# Interface mutations in a minibinder against a DUF3168 protein

The starting design was a 78-residue minibinder that rested its second and third helices against a DUF3168 domain-containing protein from Aurantimonadaceae. All structures and outcomes described here were computed, and none was verified by experiment.

Target sequence: MIVTEIEARLVERCHARFAIIGDAIGLAAVRDRPKASPAAYVVPIREVSGDNSRMTGVQQRTEIDVGVVIIVDNLSDALGAAAGQDLEVLKTAVRAALIGWQPASADDVITHVSGELTNAKGGTVWWEEQFAAAYYQEDS

Starting design: SVAADFQEALRRLEALRRVLEQRGMSADFVSGNIELAHRRYAVMKTEDSRRGLVFFMRQQLEILLRSNGVSAEAVDAQ

Modelled complex:
């Protein structure tokens, strides 16, 4: 599964950068802040399947957007600049691990789609990265 | 071997889960880490990537010990 492969890639390439590398269930359990910082959560965002390419049976190419939610505890928000530098390092590390890499279950390399600041409250900063991947689905 | 190191790191997380349960504390986050460890090991095909996972699991154990106020000795006694 592409989402699990992306998680494993981040564990392989970014384990020194994140105290937590979690999944959608882990992200759903976060209330105000993660149990440790910085944290990354790999979540599926959406999947869109193309038309069936076969006359008999089914084969479809499915495009998936995968989110990497980065959460930084802003204990250093009194220092401002330190929190910003940490986020830039984390964004760069995630992008370097994923852009141009092809998971075994994917039919193409991963590309970057977007990055967005989604929350900056309560001493935490939430940054959402989105990446595009694709895979084929077939009938059993 | 990396497989032996993975099993030992996993055993320590499972021991922490038991300690938390014995103390009436939530073990949900630890259970999640155990499930993630299994899934990730299954997709990691090289010794180097699996070494990275073992390192991360050890780091997770230390974070979990601190956040739950559990000593490494309590885990190792299991």
């Amino acid at each position: 599964m592409i989402v699990t492969e992306i998680e494993a890639r981040l564990v392989e390439r970014c384990h020194a950068r994140f105290a937590i590398i979690g999944d959608a269930i882990g992200l759903a359990a976060v209330r105000d802040r993660p149990k440790a910082s910085p944290a990354a959560y790999v979540v599926p965002i959406r999947e869109v399947s193309g038309d069936n390419s076969r006359m008999t049976g089914v084969q479809q190419r499915t495009e998936i957007d995968v989110g990497v939610v980065i959460i930084v505890d802003n204990l250093s928000d009194a220092l401002g600049a330190a929190a910003g530098q940490d986020l830039e390092v984390l964004k760069t590390a995630v992008r370097a691990a994923l852009i141009g890499w092809q998971p075994a279950s994917a039919d193409d390399v991963i590309t970057h789609v977007s990055g967005e600041l989604t929350n900056a409250k309560g001493g935490t900063v939430w940054w959402e990265e989105q990446f595009a991947a694709a895979y084929y689905q077939e009938d059993s | 071997s990396v497989a032996a190191d993975f099993q030992e790191a996993l055993r320590r997380l499972e021991a922490l889960r038991r300690v938390l349960e014995q103390r009436g504390m939530s073990a949900d986050f630890v259970s999640g880490n155990i499930e993630l460890a299994h899934r990730r090991y299954a997709v990691m095909k090289t010794e180097d990537s699996r070494r990275g996972l073992v390192f991360f699991m050890r780091q997770q154990l230390e974070i979990l010990l601190r956040s739950n106020g559990v000593s490494a000795e309590a885990v190792d006694a299991q």

From binder helix 2, R39 and R40 formed salt bridges with target E7, and R39 also paired with target D23. From helix 3, F56 lay against V11 and H15 of a target helix and I20 and I21 of a target strand, while Q59 and Q60 hydrogen-bonded to the backbone of a target loop. Each mutant was made from, and compared with, the best binder design so far, called the incumbent.

## F29I and F55R

Binder F29, in helix 2, lay against target K35, and F55, in helix 3, against target H15. With isoleucine and arginine in their places, predicted affinity fell sharply. The mutant could not be placed reliably on the target, and the loss could not be assigned to either mutation.

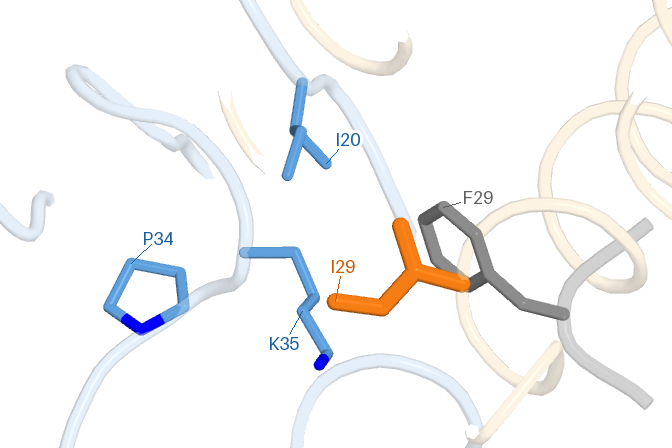
F29I is shown with the old side chain in gray, the new one in orange and target I20, P34 and K35 in blue. These views use one predicted model apiece and draw its polar contacts as dashes; the description keeps to bonds found in a majority of the models.

## R40N

Besides pairing with target E7, binder R40 touched target V11 and I21 and hydrogen-bonded to the I21 backbone. The asparagine mutant was predicted to bind far worse. Its position was uncertain, but a short, neutral amide probably could not span the distance between the acidic helix and the strand.

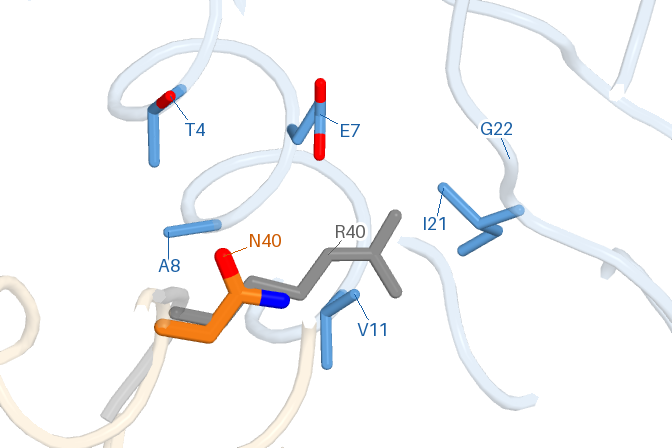
R40N is overlaid on the incumbent's pose, near target E7, V11 and I21.

## R40A and L53A

Alanine replaced both R40, the binder's link to target E7 and I21, and L53, which met target V11 from helix 3. The predicted effect was strongly negative, and no dependable complex emerged. Loss of the salt bridge, of nonpolar surface or of both may have been responsible.

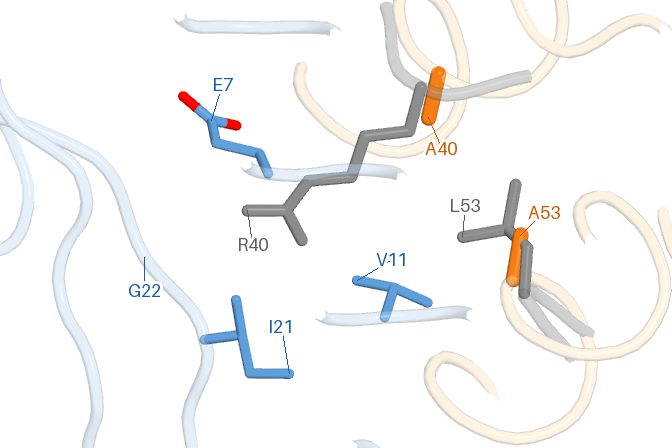
R40A and L53A are superimposed on the incumbent's pose, with target E7, V11, I21 and G22.

## S49N

Binder S49, early in helix 3, sat against target E12. With asparagine there, the modelled interaction got much weaker. No trustworthy contacts were available to explain this, although the larger side chain may have lacked room.

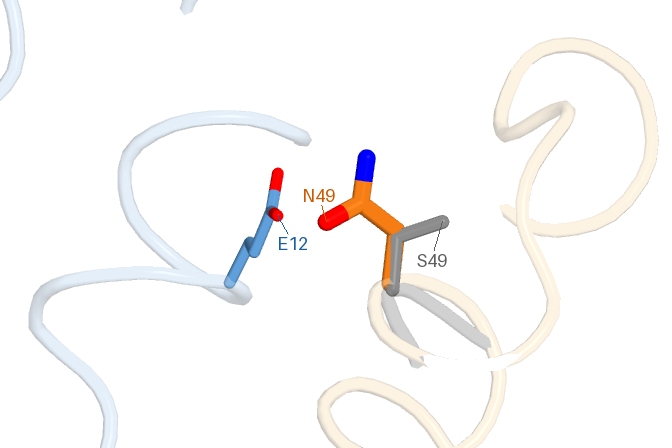
S49N is laid onto the incumbent's pose beside target E12.

## F56Y

This mutation added a hydroxyl to binder F56, whose ring contacted target V11, H15, I20 and I21. Predicted affinity rose substantially, and the mutant became the incumbent. Y56 kept those contacts and added a hydrogen bond to the I21 backbone, while binder R39 gained packing against target T4, and R40 against target E7. Tyrosine probably suited the site because it could reach a backbone polar group without giving up the ring's nonpolar contacts.

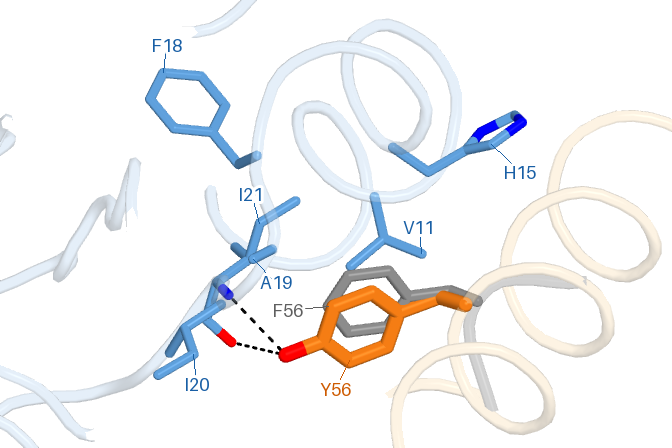
F56Y is shown among target V11, H15, F18, A19, I20 and I21.

## S49A and F55A

In the incumbent, binder S49 touched target E12, and F55 only grazed target H15. The double alanine mutant was expected to be a stronger binder, and both mutations were carried forward. A49 retained the contact with E12, and A55 settled against H15. Alanine may have stabilized helix 3 or allowed a closer fit, but neither mutation was tested alone.

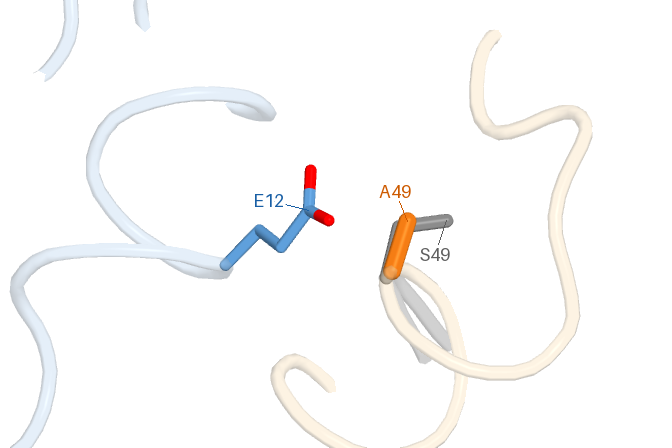
S49A is shown next to target E12.

## F29Y and V43R

Both positions lay in binder helix 2, where F29 met target K35 and V43 met target T4 and E5. The mutant was predicted to bind much worse, and its docking was unresolved. Arginine may have been too bulky at position 43 despite the acidic surroundings, though the added hydroxyl at 29 could also have mattered.

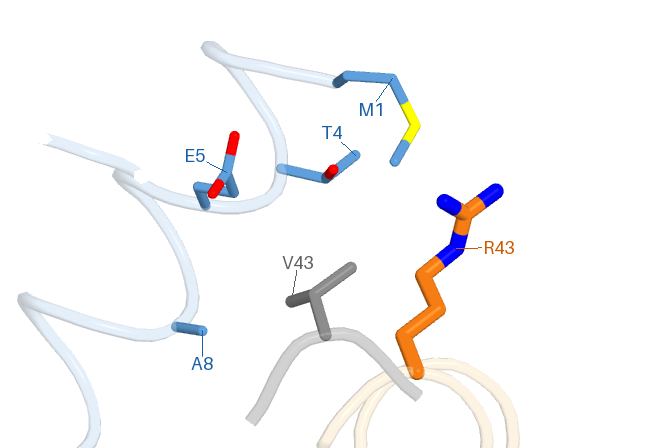
V43R appears with target M1, T4, E5 and A8.

## R40I

Isoleucine replaced binder R40, which contacted target E7, V11 and the I21 backbone. Predicted affinity dropped steeply, leaving no credible binding arrangement. A branched hydrocarbon might suit V11, but it can form neither a salt bridge nor a side-chain hydrogen bond, which likely accounted for the loss.

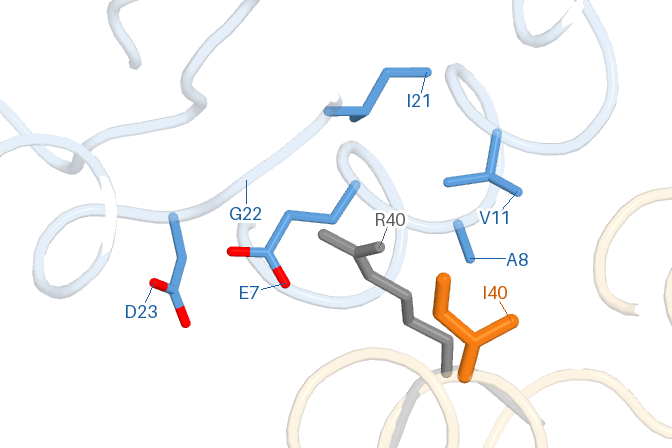
R40I is drawn with target E7, V11, I21 and D23.

## G52Q

Binder G52, in helix 3, made only glancing contact with target V11 and H15. Glutamine left predicted affinity essentially unchanged and was not retained. Q52 lay against target E12 and H15 and hydrogen-bonded to the latter, while binder A55 lost its contact with H15. The gain and the loss may have offset each other.

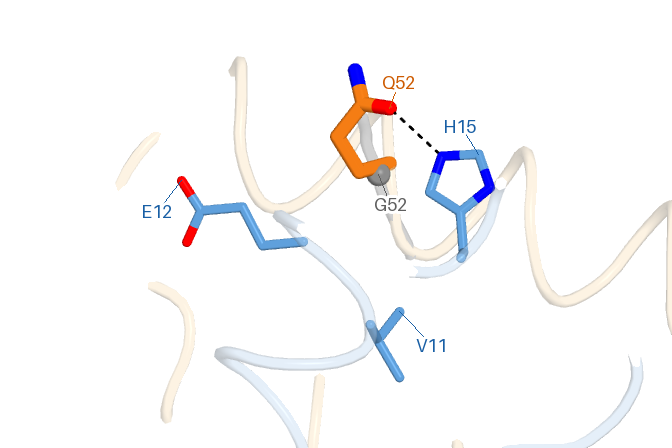
G52Q is shown alongside target V11, E12 and H15.

## R40K and D48L

Binder R40 bridged target E7 and the I21 backbone, whereas D48, in helix 3, just brushed target E12. With lysine and leucine substituted, the modelled interaction became far weaker and its geometry uncertain. Lysine kept the charge but may have lacked arginine's reach and hydrogen-bonding capacity. A cost from D48L could not be excluded.

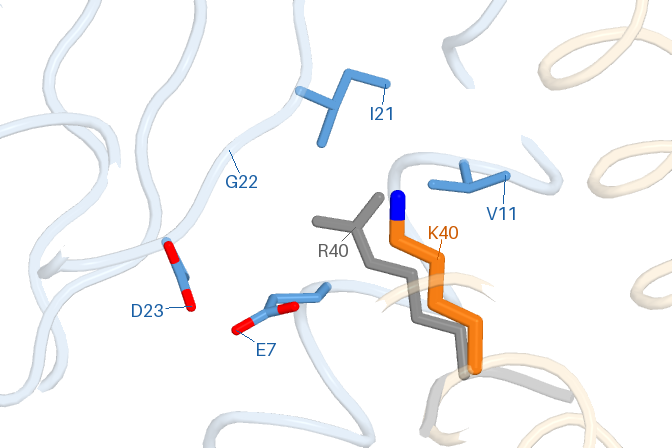
R40K is overlaid on the incumbent's pose, with target E7, V11, I21 and D23.

## L53E

Binder L53 made a nonpolar contact with target V11. Glutamate in its place had a large negative predicted effect, and no reliable placement was obtained. Burying a carboxylate against valine, on an already acidic target helix, was probably unfavorable.

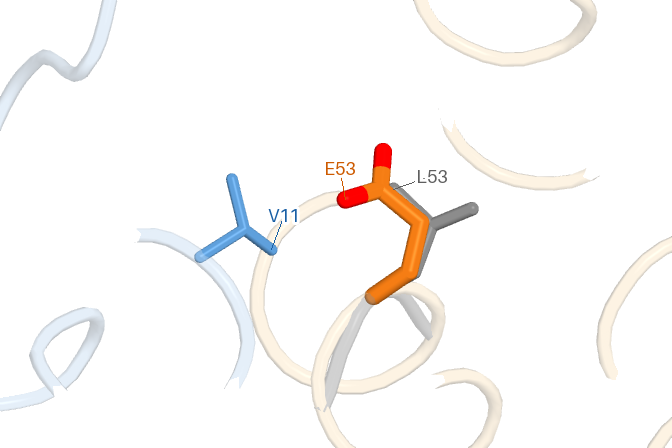
L53E is superimposed on the incumbent's pose near target V11.

## L36E and Y56F

Binder L36, in helix 2, rested on target D23, while Y56 contacted target V11, H15 and I21 and hydrogen-bonded to the I21 backbone. The mutant was expected to be a much weaker binder, and its contacts could not be established. Y56F removed the hydroxyl favored earlier, and E36 may have been repelled by D23, but their shares were not separated.

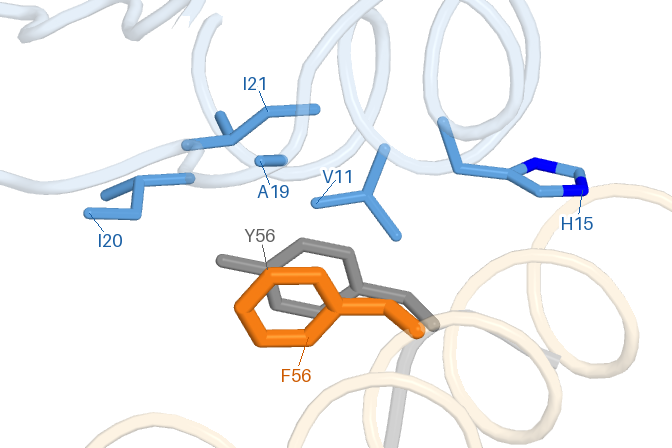
Y56F is laid onto the incumbent's pose among target V11, H15, I20 and I21.

## V43N and Q59V

Binder V43 sat against target T4 and E5, and Q59 hydrogen-bonded to the backbone of target F18. Predicted affinity fell markedly with the two mutations. N43 scarcely reached T4, and V59 had no consistent partner. Binder F29 gained contact with target I20, but L36 and R40 lost their packing against target D23 and E7, respectively, and binder D48 came near the like-charged target E12. These changes suggested a shifted interface, which either mutation could have caused.

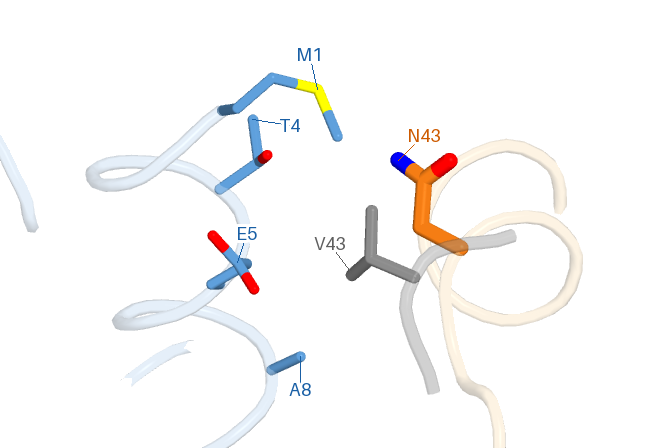
V43N is shown with target M1, T4, E5 and A8.

## Y56W

Tryptophan replaced binder Y56, which lay against target V11, H15 and I21 and bonded to the strand backbone. The modelled interaction was much weaker, with no well-defined complex. The larger indole probably could not fit the same space or reproduce the hydroxyl's hydrogen bond.

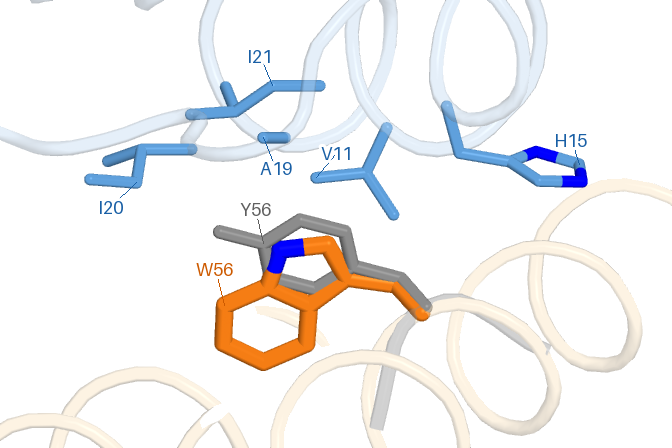
Y56W is overlaid on the incumbent's pose, with target V11, H15, I20 and I21.

## D48N

This mutation neutralized binder D48, which made marginal contact with target E12. The mutant was predicted to bind about as well as the incumbent, so D48 stayed. N48 formed a hydrogen bond to E12, but such a bond at the interface edge may have gained little over contact with water.

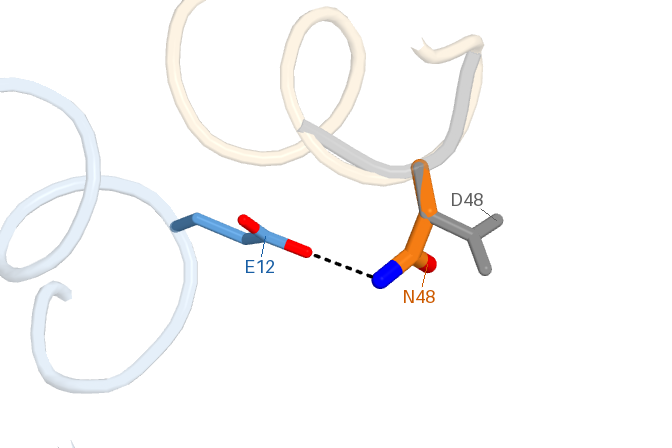
D48N appears beside target E12.

## L53Y

Tyrosine was introduced at binder L53, opposite target V11. The predicted effect was strongly negative. Y53 still touched V11, and binder I63 gained contact with target A36, but binder R40 and M44 lost V11, and A55 lost target H15. The ring seemed to crowd its neighbors away from the target helix.

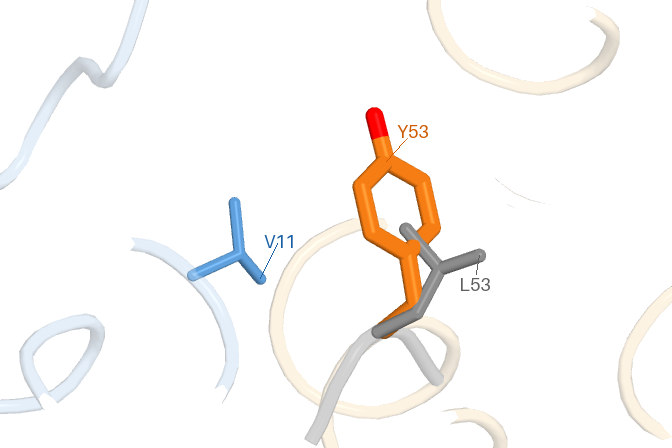
L53Y is drawn with target V11.

## G32H

Binder G32, in helix 2, had no persistent contact with the target. The histidine mutant was predicted to bind better and became the incumbent. H32 hydrogen-bonded to target D23 and lay against both D23 and I25, while binder F29 gained contact with target A29, and I63 with target A36. Histidine probably extended the interface into unused space, and replacing glycine may also have steadied the helix.

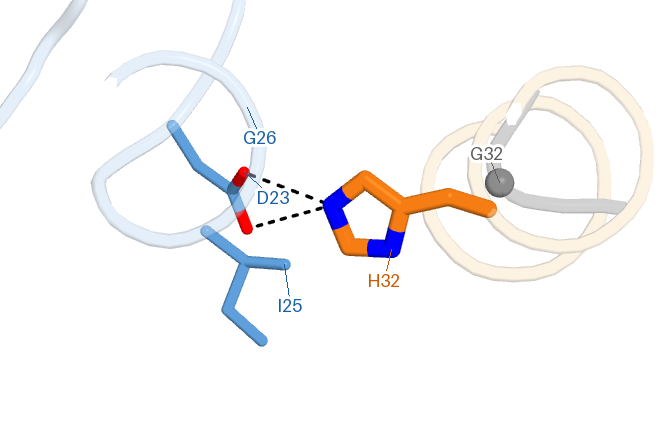
G32H is shown with target D23, I25 and G26.

## L36H and V43F

Binder L36 contacted target D23, and V43 contacted target T4 and E5. When both aliphatic side chains were exchanged for rings, predicted affinity fell far below the incumbent's. The binding orientation was unresolved, so a poor fit at either position remained only a possible explanation.

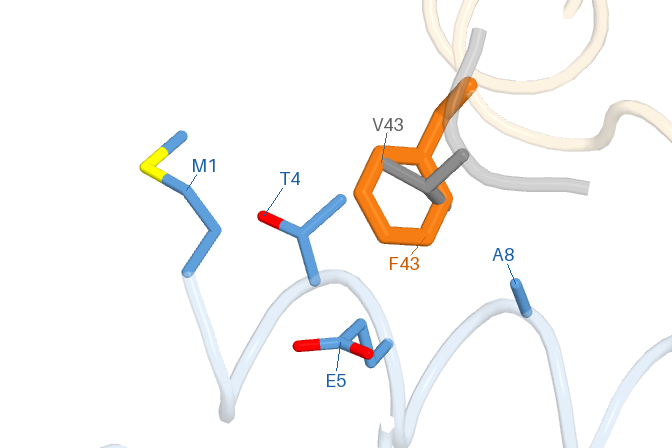
V43F is drawn near target M1, T4, E5 and A8.

## H32T and R40Y

Binder H32 engaged target D23 and I25, and R40 engaged target E7, V11 and I21. This mutant was expected to be a far weaker binder. T32 made no lasting contact. Y40 touched target T4, E7, A8 and V11 and hydrogen-bonded to E7, but lacked the salt bridge and the bond to I21. Binder F29, L36 and Y56 also lost target A29, D23 and I20, respectively. The new contacts apparently could not compensate, although the cost of each mutation was unknown.

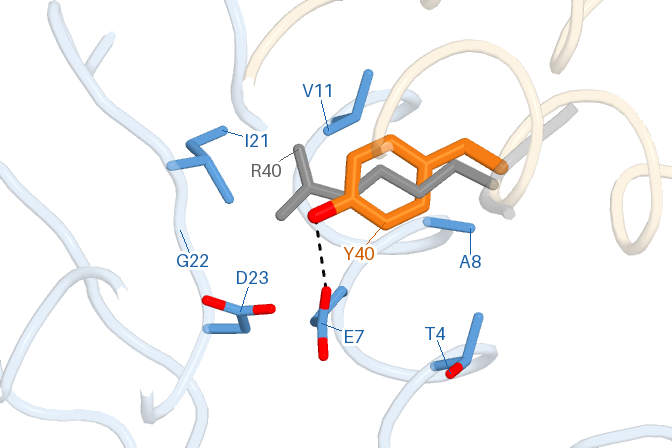
R40Y is shown among target T4, E7, A8, V11 and I21.

## The design carrying G32H, S49A, F55A and F56Y

The best design overall combined these four mutations and was predicted to bind far better than the start, with a confidently modelled interface.

Final design: SVAADFQEALRRLEALRRVLEQRGMSADFVSHNIELAHRRYAVMKTEDARRGLVAYMRQQLEILLRSNGVSAEAVDAQ

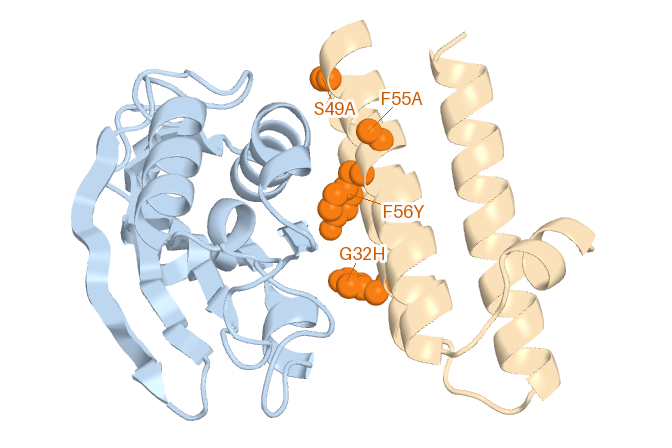
The final complex is shown with the target in pale blue, the binder in pale orange and the side chains that differ from the start as orange spheres.

The predictions favored a binder that covered the nonpolar patch around target V11, I20 and I21 while bonding to the adjacent backbone and acidic side chains. Tyrosine at binder position 56 supplied both packing and a backbone hydrogen bond, and was strongly preferred to phenylalanine or tryptophan. Arginine at 40 joined target E7 to the I21 backbone, and every mutant lacking it was predicted to bind far worse. At 53, leucine was favored over a charged or aromatic side chain.

Around this center, the predictions favored histidine at binder position 32, facing target D23 and I25, and alanines at 49 and 55 as a pair. Binder R39, Q59 and Q60 supplied further polar contacts. The case for keeping F29, L36, V43 and Q59 rested only on double mutants, and extra hydrogen bonds from 48 or 52 brought no clear predicted gain. The changes most clearly disfavored were replacing R40 or Y56, placing acid or added bulk at 53, and enlarging position 49 to asparagine.